# Antibody Fv design against TrbC

The target was the TrbC protein from Gammaproteobacteria, possibly a single domain of it.

Target sequence: MMDSMLPPAGNDAGWQEKARAMIQALVFSLVYKCRREGTVMSQRTIQAHLPLRAIAKLYIQSVEQQWHEDAQLPLKNYLGTLSGFDLAKVDSPEEWATTALDQHGFLIQQFTRMLALFNDT

Starting heavy and light chains, each numbered sequentially: VH: QVQLRESGPGLVKPSQTLSLTCTVSGDPVSNLVYVWNWIRQRPGRGLEWIGYINGSEITKYNPSLRSRIAISLETAKNQLSLRLSSVSAADTAIYYCARGIYGRSGGNFFTYIEFWGQGTLVTVSS VL: DIQMTQSPSSLSASVGDRVTITCRASHNIENKLNWYQQKPGKAPKLLIYAASSLQSGVPSRFSGSGSRTDFTLTISSLQPEDFAAYYCQQRRSNSYTFGQGTRLEIK

This is the structural model for those sequences.
Amino acid sequence: MMDSMLPPAGNDAGWQEKARAMIQALVFSLVYKCRREGTVMSQRTIQAHLPLRAIAKLYIQSVEQQWHEDAQLPLKNYLGTLSGFDLAKVDSPEEWATTALDQHGFLIQQFTRMLALFNDT
Amino acid sequence: QVQLRESGPGLVKPSQTLSLTCTVSGDPVSNLVYVWNWIRQRPGRGLEWIGYINGSEITKYNPSLRSRIAISLETAKNQLSLRLSSVSAADTAIYYCARGIYGRSGGNFFTYIEFWGQGTLVTVSS
Amino acid sequence: DIQMTQSPSSLSASVGDRVTITCRASHNIENKLNWYQQKPGKAPKLLIYAASSLQSGVPSRFSGSGSRTDFTLTISSLQPEDFAAYYCQQRRSNSYTFGQGTRLEIK
């Protein structure tokens, strides 16, 4: 059997794609939110929204305030990438799956390390 | 270098609440990249995971103890805490706090404990 | 709950021996298994994470293998400082269960 024709079992070489989805969700939604609210977006704004609770709140806000799909859909798509995450429970953090928490936590860790390396002189 | 130190009363009477703190030096407890665990070890027995709290303050608890556990962060003092209610002699143990970090292997995401505190003995006795 | 069963509960071995400790999970835990070493009177320390990844600073004589339900910790050439208790821990479920431990004694 030619194993090169199969995707890696359990090996997601695309964690960078998941990290990109996270950053896209944050950037698109926060740019939209800041313009809507008349505030200034910064790197600190992005960092303040890295917690999964904060992303969930952004998504809830985007639905309740009927944000444009360019701001809402990236949030929904990112949450949809989280293993075991049930979007119907987005407002119930105590019910969020450990697999989703571990995935999101790993992505934050990589993003934080990337920022530290970029700023290190 | 991160260091973790557990502290608490040492002796607790049955039916009372056991309260422990873990003072962390070297890193903020609010750092999103870490997961803060409590683990205990009864005399002559193996390790038992109690629960954790992550930087987003989401908690997960051992189901056998869940109704009696509260874990929280006190960021101003750079501490995490454990409260265990309605204690009995079965809760006599060495209690450890421990820092976990996120990892990946293949498509799987997980956490593991990289640093442990020294542990503190809590005795539940009349 | 996922139960973790280690075997043996204790063993004696000589310096230089190859030692194998096994851990079995009651449910598929993928590769979400860690191994810890605890020397007498000391806090535990991490040896292996994700079933087979060696923690920094751990001697290369330690290795881990396995997946799904059956896991093995191997010490290829036992040293005197390896006298300790060894624990596996699963991290697939919300309970993060430890095995009951294996006590390794040097003959």

All structures and outcomes here were computed, not measured, and real binding may differ.

## 1. Heavy L32V and F110R

Heavy L32 in CDR-H1 rested against target L50, P51 and I108, while heavy F110 in CDR-H3 only grazed target D102. The predicted annotation for the pair was strongly affinity-reducing. The variant could not be placed on the target with confidence, so its contacts were unknown. Valine may have been too short for the hydrophobic patch, or arginine may have disturbed CDR-H3. The starting design remained the baseline.

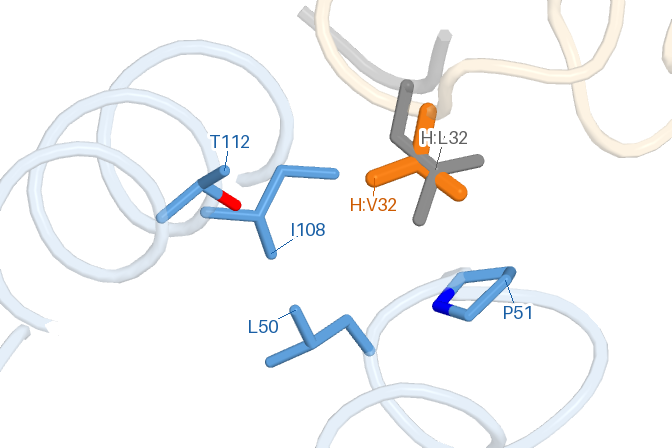
Heavy L32V with target L50, P51, I108 and T112, showing the old side chain in gray, the new one in orange and target residues in blue. Dashes in these pictures mark polar contacts in a single prediction; the text follows the consensus of the predictions, so the two can differ.

## 2. Heavy G107F

Heavy G107 in CDR-H3 made only glancing contact with target D12. Under G107F, predicted binding was worse. The new ring lay against target W15, while heavy I101 lost its contact with target Q109. Accommodating the bulky ring may have cost more than the new packing returned. The swap was dropped.

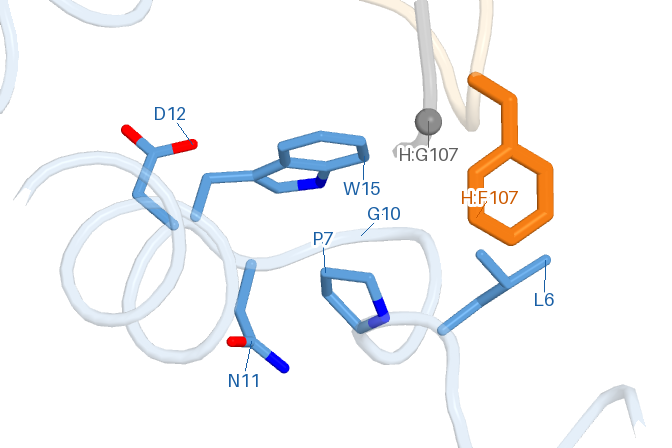
Heavy G107F with nearby target residues, including D12 and W15.

## 3. Light R92Y

Light R92 in CDR-L3 had no consistent contact with the target. R92Y was expected to leave affinity about the same. Tyrosine made no lasting contact either, which probably explained why losing the charge mattered so little. The baseline kept arginine.

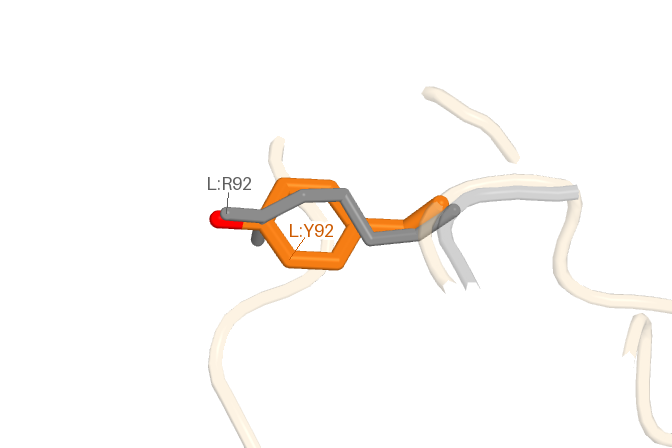
Light R92Y, with no target residue close enough to be drawn.

## 4. Heavy V33N

Heavy V33 in CDR-H1 sat against target Q109 and T112. With the V33N variant, the modelled interaction was essentially unaffected. Asparagine kept the Q109 contact but not the one with T112, suggesting that this polar surface accepted either a small hydrophobic or a small polar partner. The swap was not kept.

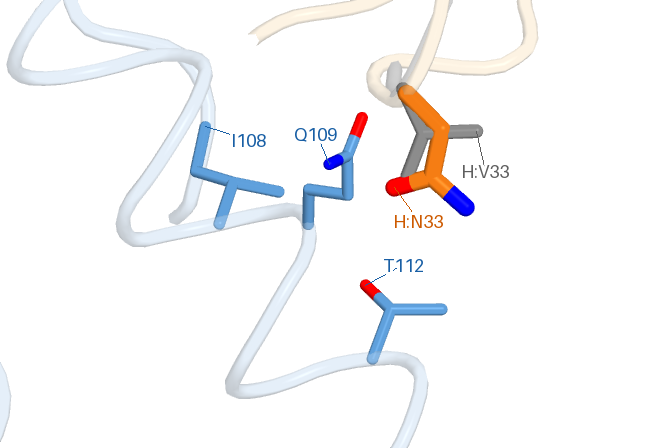
Heavy V33N with target I108, Q109 and T112.

## 5. Heavy I101D and light N94F

Heavy I101 in CDR-H3 leaned on target Q109, and light N94 in CDR-L3 hydrogen-bonded to target T98. When both swaps were introduced, the predicted verdict for binding was impairment. Heavy D101 made no lasting contact. Light F94 lay against T98 and hydrogen-bonded to it through its own backbone. An unpartnered charge or the bulky ring could have been responsible, and both swaps were dropped.

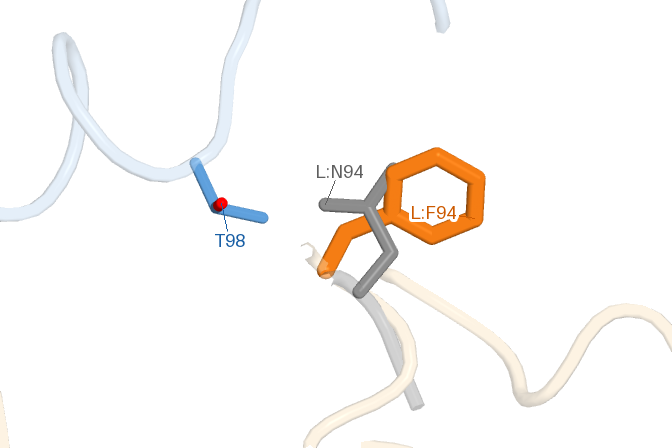
Light N94F with target T98.

## 6. Heavy F110L

Heavy F110 sat at the edge of the interface, brushing target D102. The predicted annotation for F110L was affinity-enhancing. Leucine touched D102 just as lightly, so the contacts did not explain the gain. A smaller hydrophobic side chain may have helped CDR-H3 settle into its bound shape. This design became the baseline.

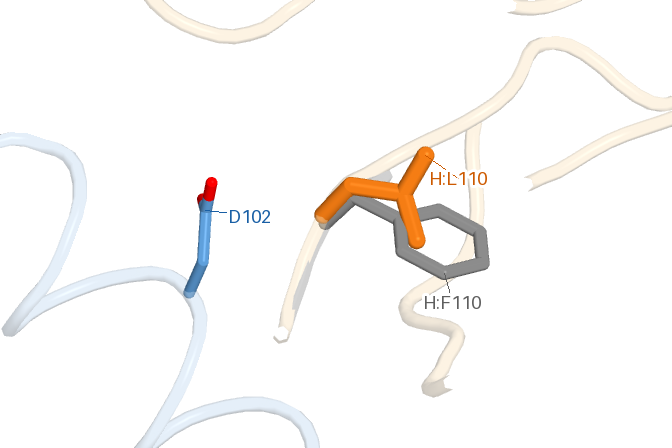
Heavy F110L with target D102.

## 7. Heavy S56D and light R91V

Heavy S56 in CDR-H2 hydrogen-bonded to target R53 through its own backbone, and light R91 in CDR-L3 grazed target D102. Under the two swaps, predicted binding was better.

Heavy D56 kept that backbone bond, formed a salt bridge with R53 and nestled against target P51 and R53. It also hydrogen-bonded to the backbone of target L52 and R53. Light V91 only brushed target T98 and D102. Elsewhere, light N94 gained a bond to the T98 backbone, and heavy I58 lost contact with R53.

A short carboxylate suited a site offering both backbone NH groups and a positive charge. That was a plausible source of the gain, although neither swap was tested alone. Both joined the baseline.

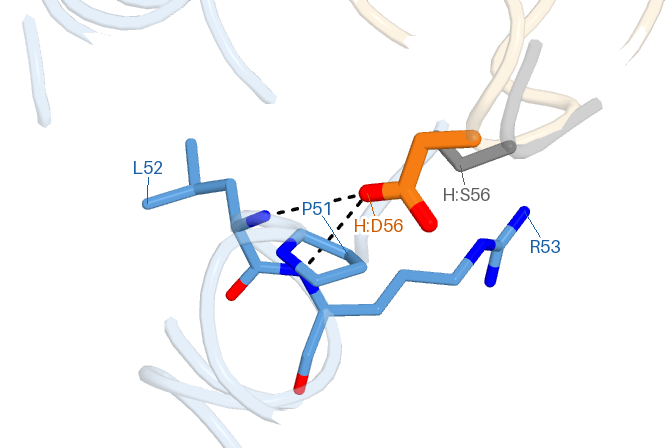
Heavy S56D with target P51, L52 and R53.

## 8. Heavy I101V

Heavy I101 still lay against target Q109. I101V was expected to leave affinity largely intact. The shorter valine only just reached Q109, so close packing there probably contributed little. The baseline kept isoleucine.

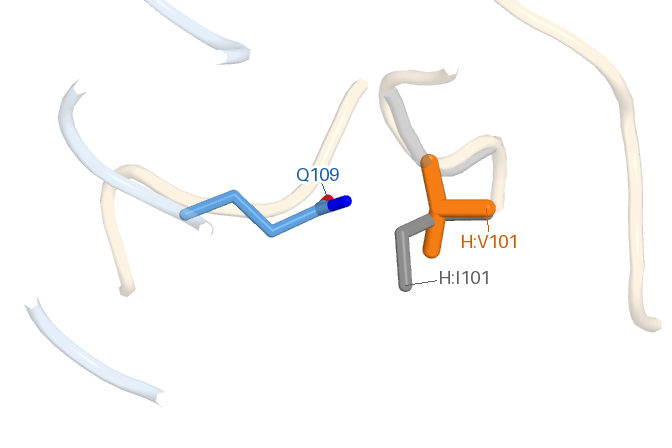
Heavy I101V with target Q109.

## 9. Heavy D56F

Heavy D56 engaged target P51, L52 and R53 through packing, hydrogen bonds and the salt bridge. With the D56F variant, the modelled interaction was disfavoured. Phenylalanine kept the backbone bond to R53 and lay against target P51, H104 and I108, but the salt bridge and side-chain hydrogen bonds were gone. The added packing apparently could not replace them, and aspartate stayed.

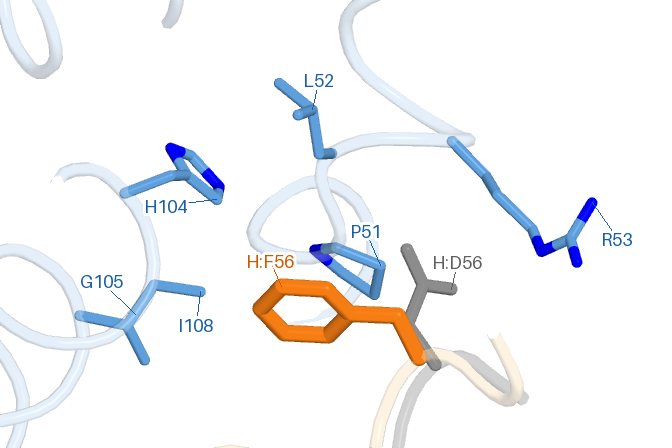
Heavy D56F with target residues including P51, R53, H104 and I108.

## 10. Heavy D56S and K60L

Heavy D56 paired with target R53, while heavy K60, also in CDR-H2, hydrogen-bonded to the backbone of target E94 and W96. When both swaps were introduced, the predicted verdict was severe impairment.

Heavy S56 retained only the P51 contact and its backbone bond to R53, and heavy L60 merely skimmed target T98. Heavy I58 regained contact with R53, but heavy L32 lost target L50. Removing both polar anchors probably loosened CDR-H2, though their shares could not be separated. Neither swap was kept.

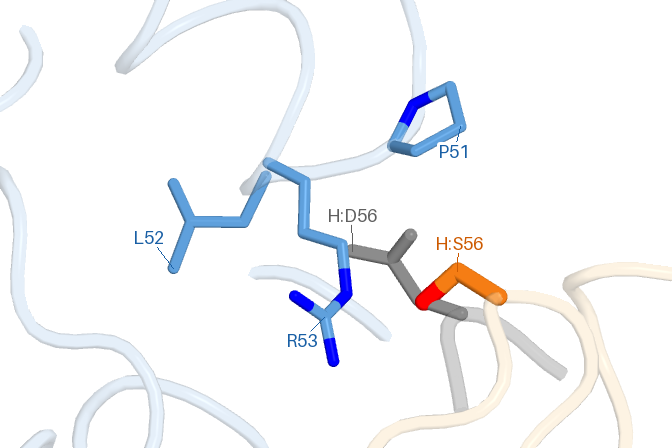
Heavy D56S with target P51, L52 and R53.

## 11. Heavy Y102Q and F109L

In CDR-H3, heavy Y102 covered target D102, G105 and F106, and its backbone hydrogen-bonded to target Q109. Heavy F109 lay among target W15, K18, D102, Q103 and F106. The predicted annotation for the pair was strongly affinity-reducing.

Neither replacement held a consistent contact, the binder shifted on the target, and heavy L32 lost target I108. The broad rings had probably seated the loop against the helical surface around F106, with one or both being needed. The baseline kept both.

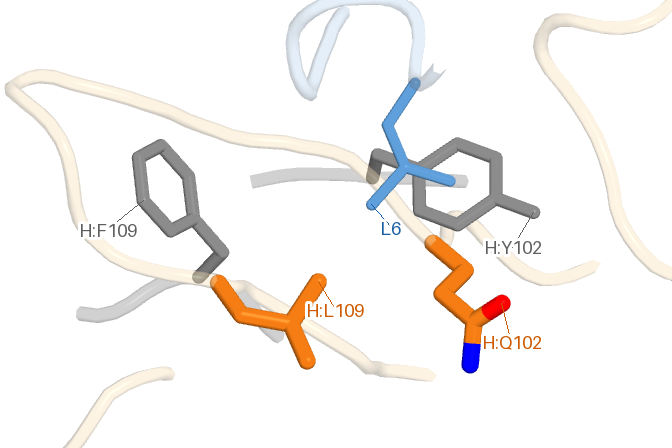
Heavy F109L and Y102Q, with the old binder laid onto the new pose and target L6 drawn.

## 12. Heavy T111Y

Heavy T111 in CDR-H3 had marginal contact with target D102. Under T111Y, predicted binding was about the same. Tyrosine remained just as marginal. Heavy V33 gained contact with target I108 and heavy K60 with target T98, while heavy I101 lost target Q109 and light N94 lost its bonds to T98. These changes may have balanced out or simply mattered little. The swap was not kept.

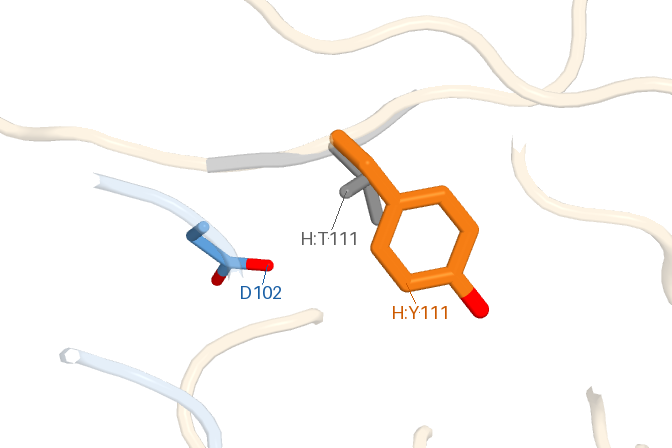
Heavy T111Y with target D102.

## 13. Heavy I58R and Y102H

Heavy I58 in CDR-H2 rested on target W96 and L101, and heavy Y102 lay across target D102, G105 and F106. Together, the swaps were expected to lower affinity sharply. No reliable bound arrangement emerged. Arginine may have clashed with the hydrophobic patch, or the smaller, more polar histidine may have been a poor substitute for tyrosine. Both were dropped.

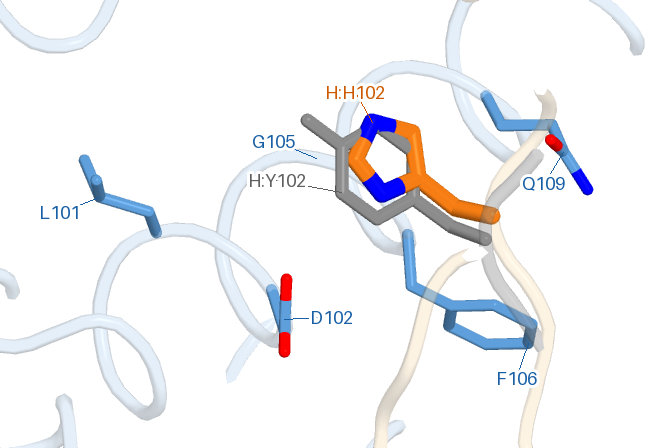
Heavy Y102H with target L101, D102, G105, F106 and Q109.

## 14. Heavy I58V and light N94T

Heavy I58 contacted target W96 and L101, and light N94 hydrogen-bonded to target T98, including its backbone. With this variant, the modelled interaction was essentially unaffected.

Heavy V58 kept the hydrophobic contacts and added target P93, while heavy K60 settled against T98 and L101. Light T94 only brushed T98. Valine apparently still suited the patch, and the lost hydrogen bonds were either minor or compensated. The baseline was unchanged.

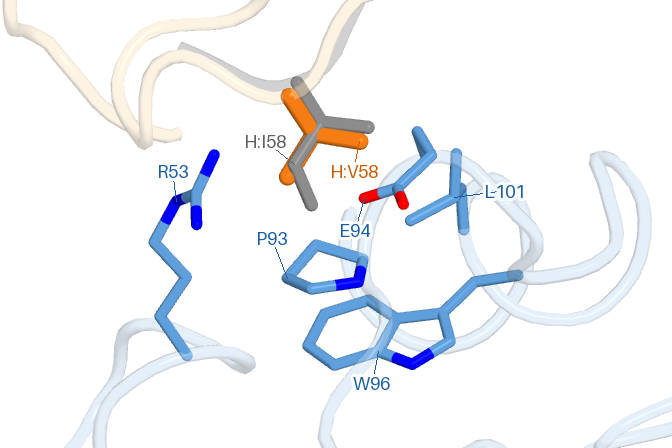
Heavy I58V with target residues including P93, W96 and L101.

## 15. Heavy T59E and G107E

Neither heavy T59 in CDR-H2 nor heavy G107 held a consistent target contact in the baseline. When both became glutamate, the predicted verdict was no real change. Neither new side chain found a lasting partner, so the charges probably stayed in solvent. The swaps were not kept.

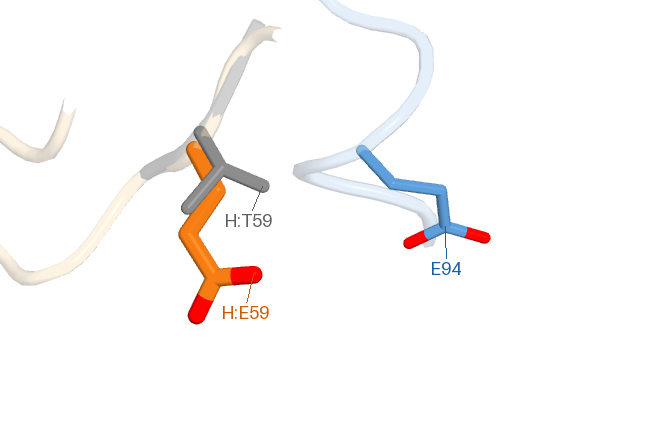
Heavy T59E with target E94.

## Final design and target preferences

The best design came from step 7 and carried heavy S56D, heavy F110L and light R91V. It was predicted to bind far better than the starting design, with a confidently modelled interface.

Final sequence: VH: QVQLRESGPGLVKPSQTLSLTCTVSGDPVSNLVYVWNWIRQRPGRGLEWIGYINGDEITKYNPSLRSRIAISLETAKNQLSLRLSSVSAADTAIYYCARGIYGRSGGNFLTYIEFWGQGTLVTVSS VL: DIQMTQSPSSLSASVGDRVTITCRASHNIENKLNWYQQKPGKAPKLLIYAASSLQSGVPSRFSGSGSRTDFTLTISSLQPEDFAAYYCQQVRSNSYTFGQGTRLEIK

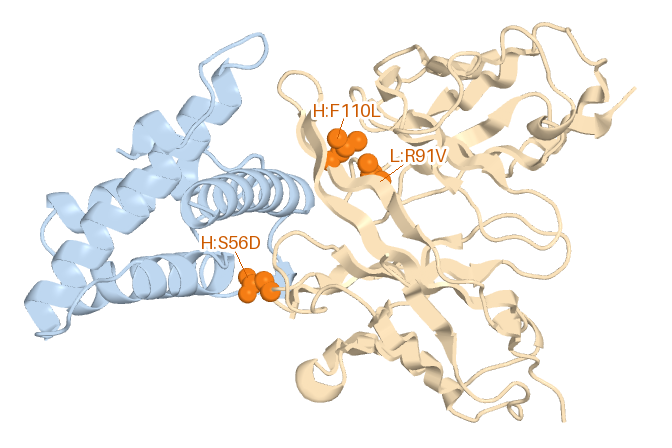
The final complex, with the target in pale blue, the binder in pale orange and side chains that differ from the start as orange spheres.

The predictions favoured an interface led by the heavy chain. Aromatic rings at heavy 102 and 109 covered the surface around target F106, with F109 reaching target W15. Heavy R104, never varied, lay alongside and formed a salt bridge with target D12. In CDR-H2, the preferred anchors were aspartate at heavy 56 for target R53 and the neighbouring backbone, and lysine at heavy 60 for the backbone of target E94 and W96.

Aliphatic side chains suited the hydrophobic patches: heavy L32 against target L50, P51 and I108, and isoleucine or valine at heavy 58 against target W96 and L101. Leucine was preferred to phenylalanine at heavy 110. Heavy 33, 59 and 111 and light 92 tolerated the swaps tried, as did heavy 101 with valine.

The predictions argued against phenylalanine at heavy 56 or 107, even though it added packing. On the weaker evidence of paired swaps, they also discouraged removing the CDR-H2 anchors, shrinking heavy L32 or the rings at heavy 102 and 109, placing charges at heavy 58, 101 or 110, and putting phenylalanine at light 94.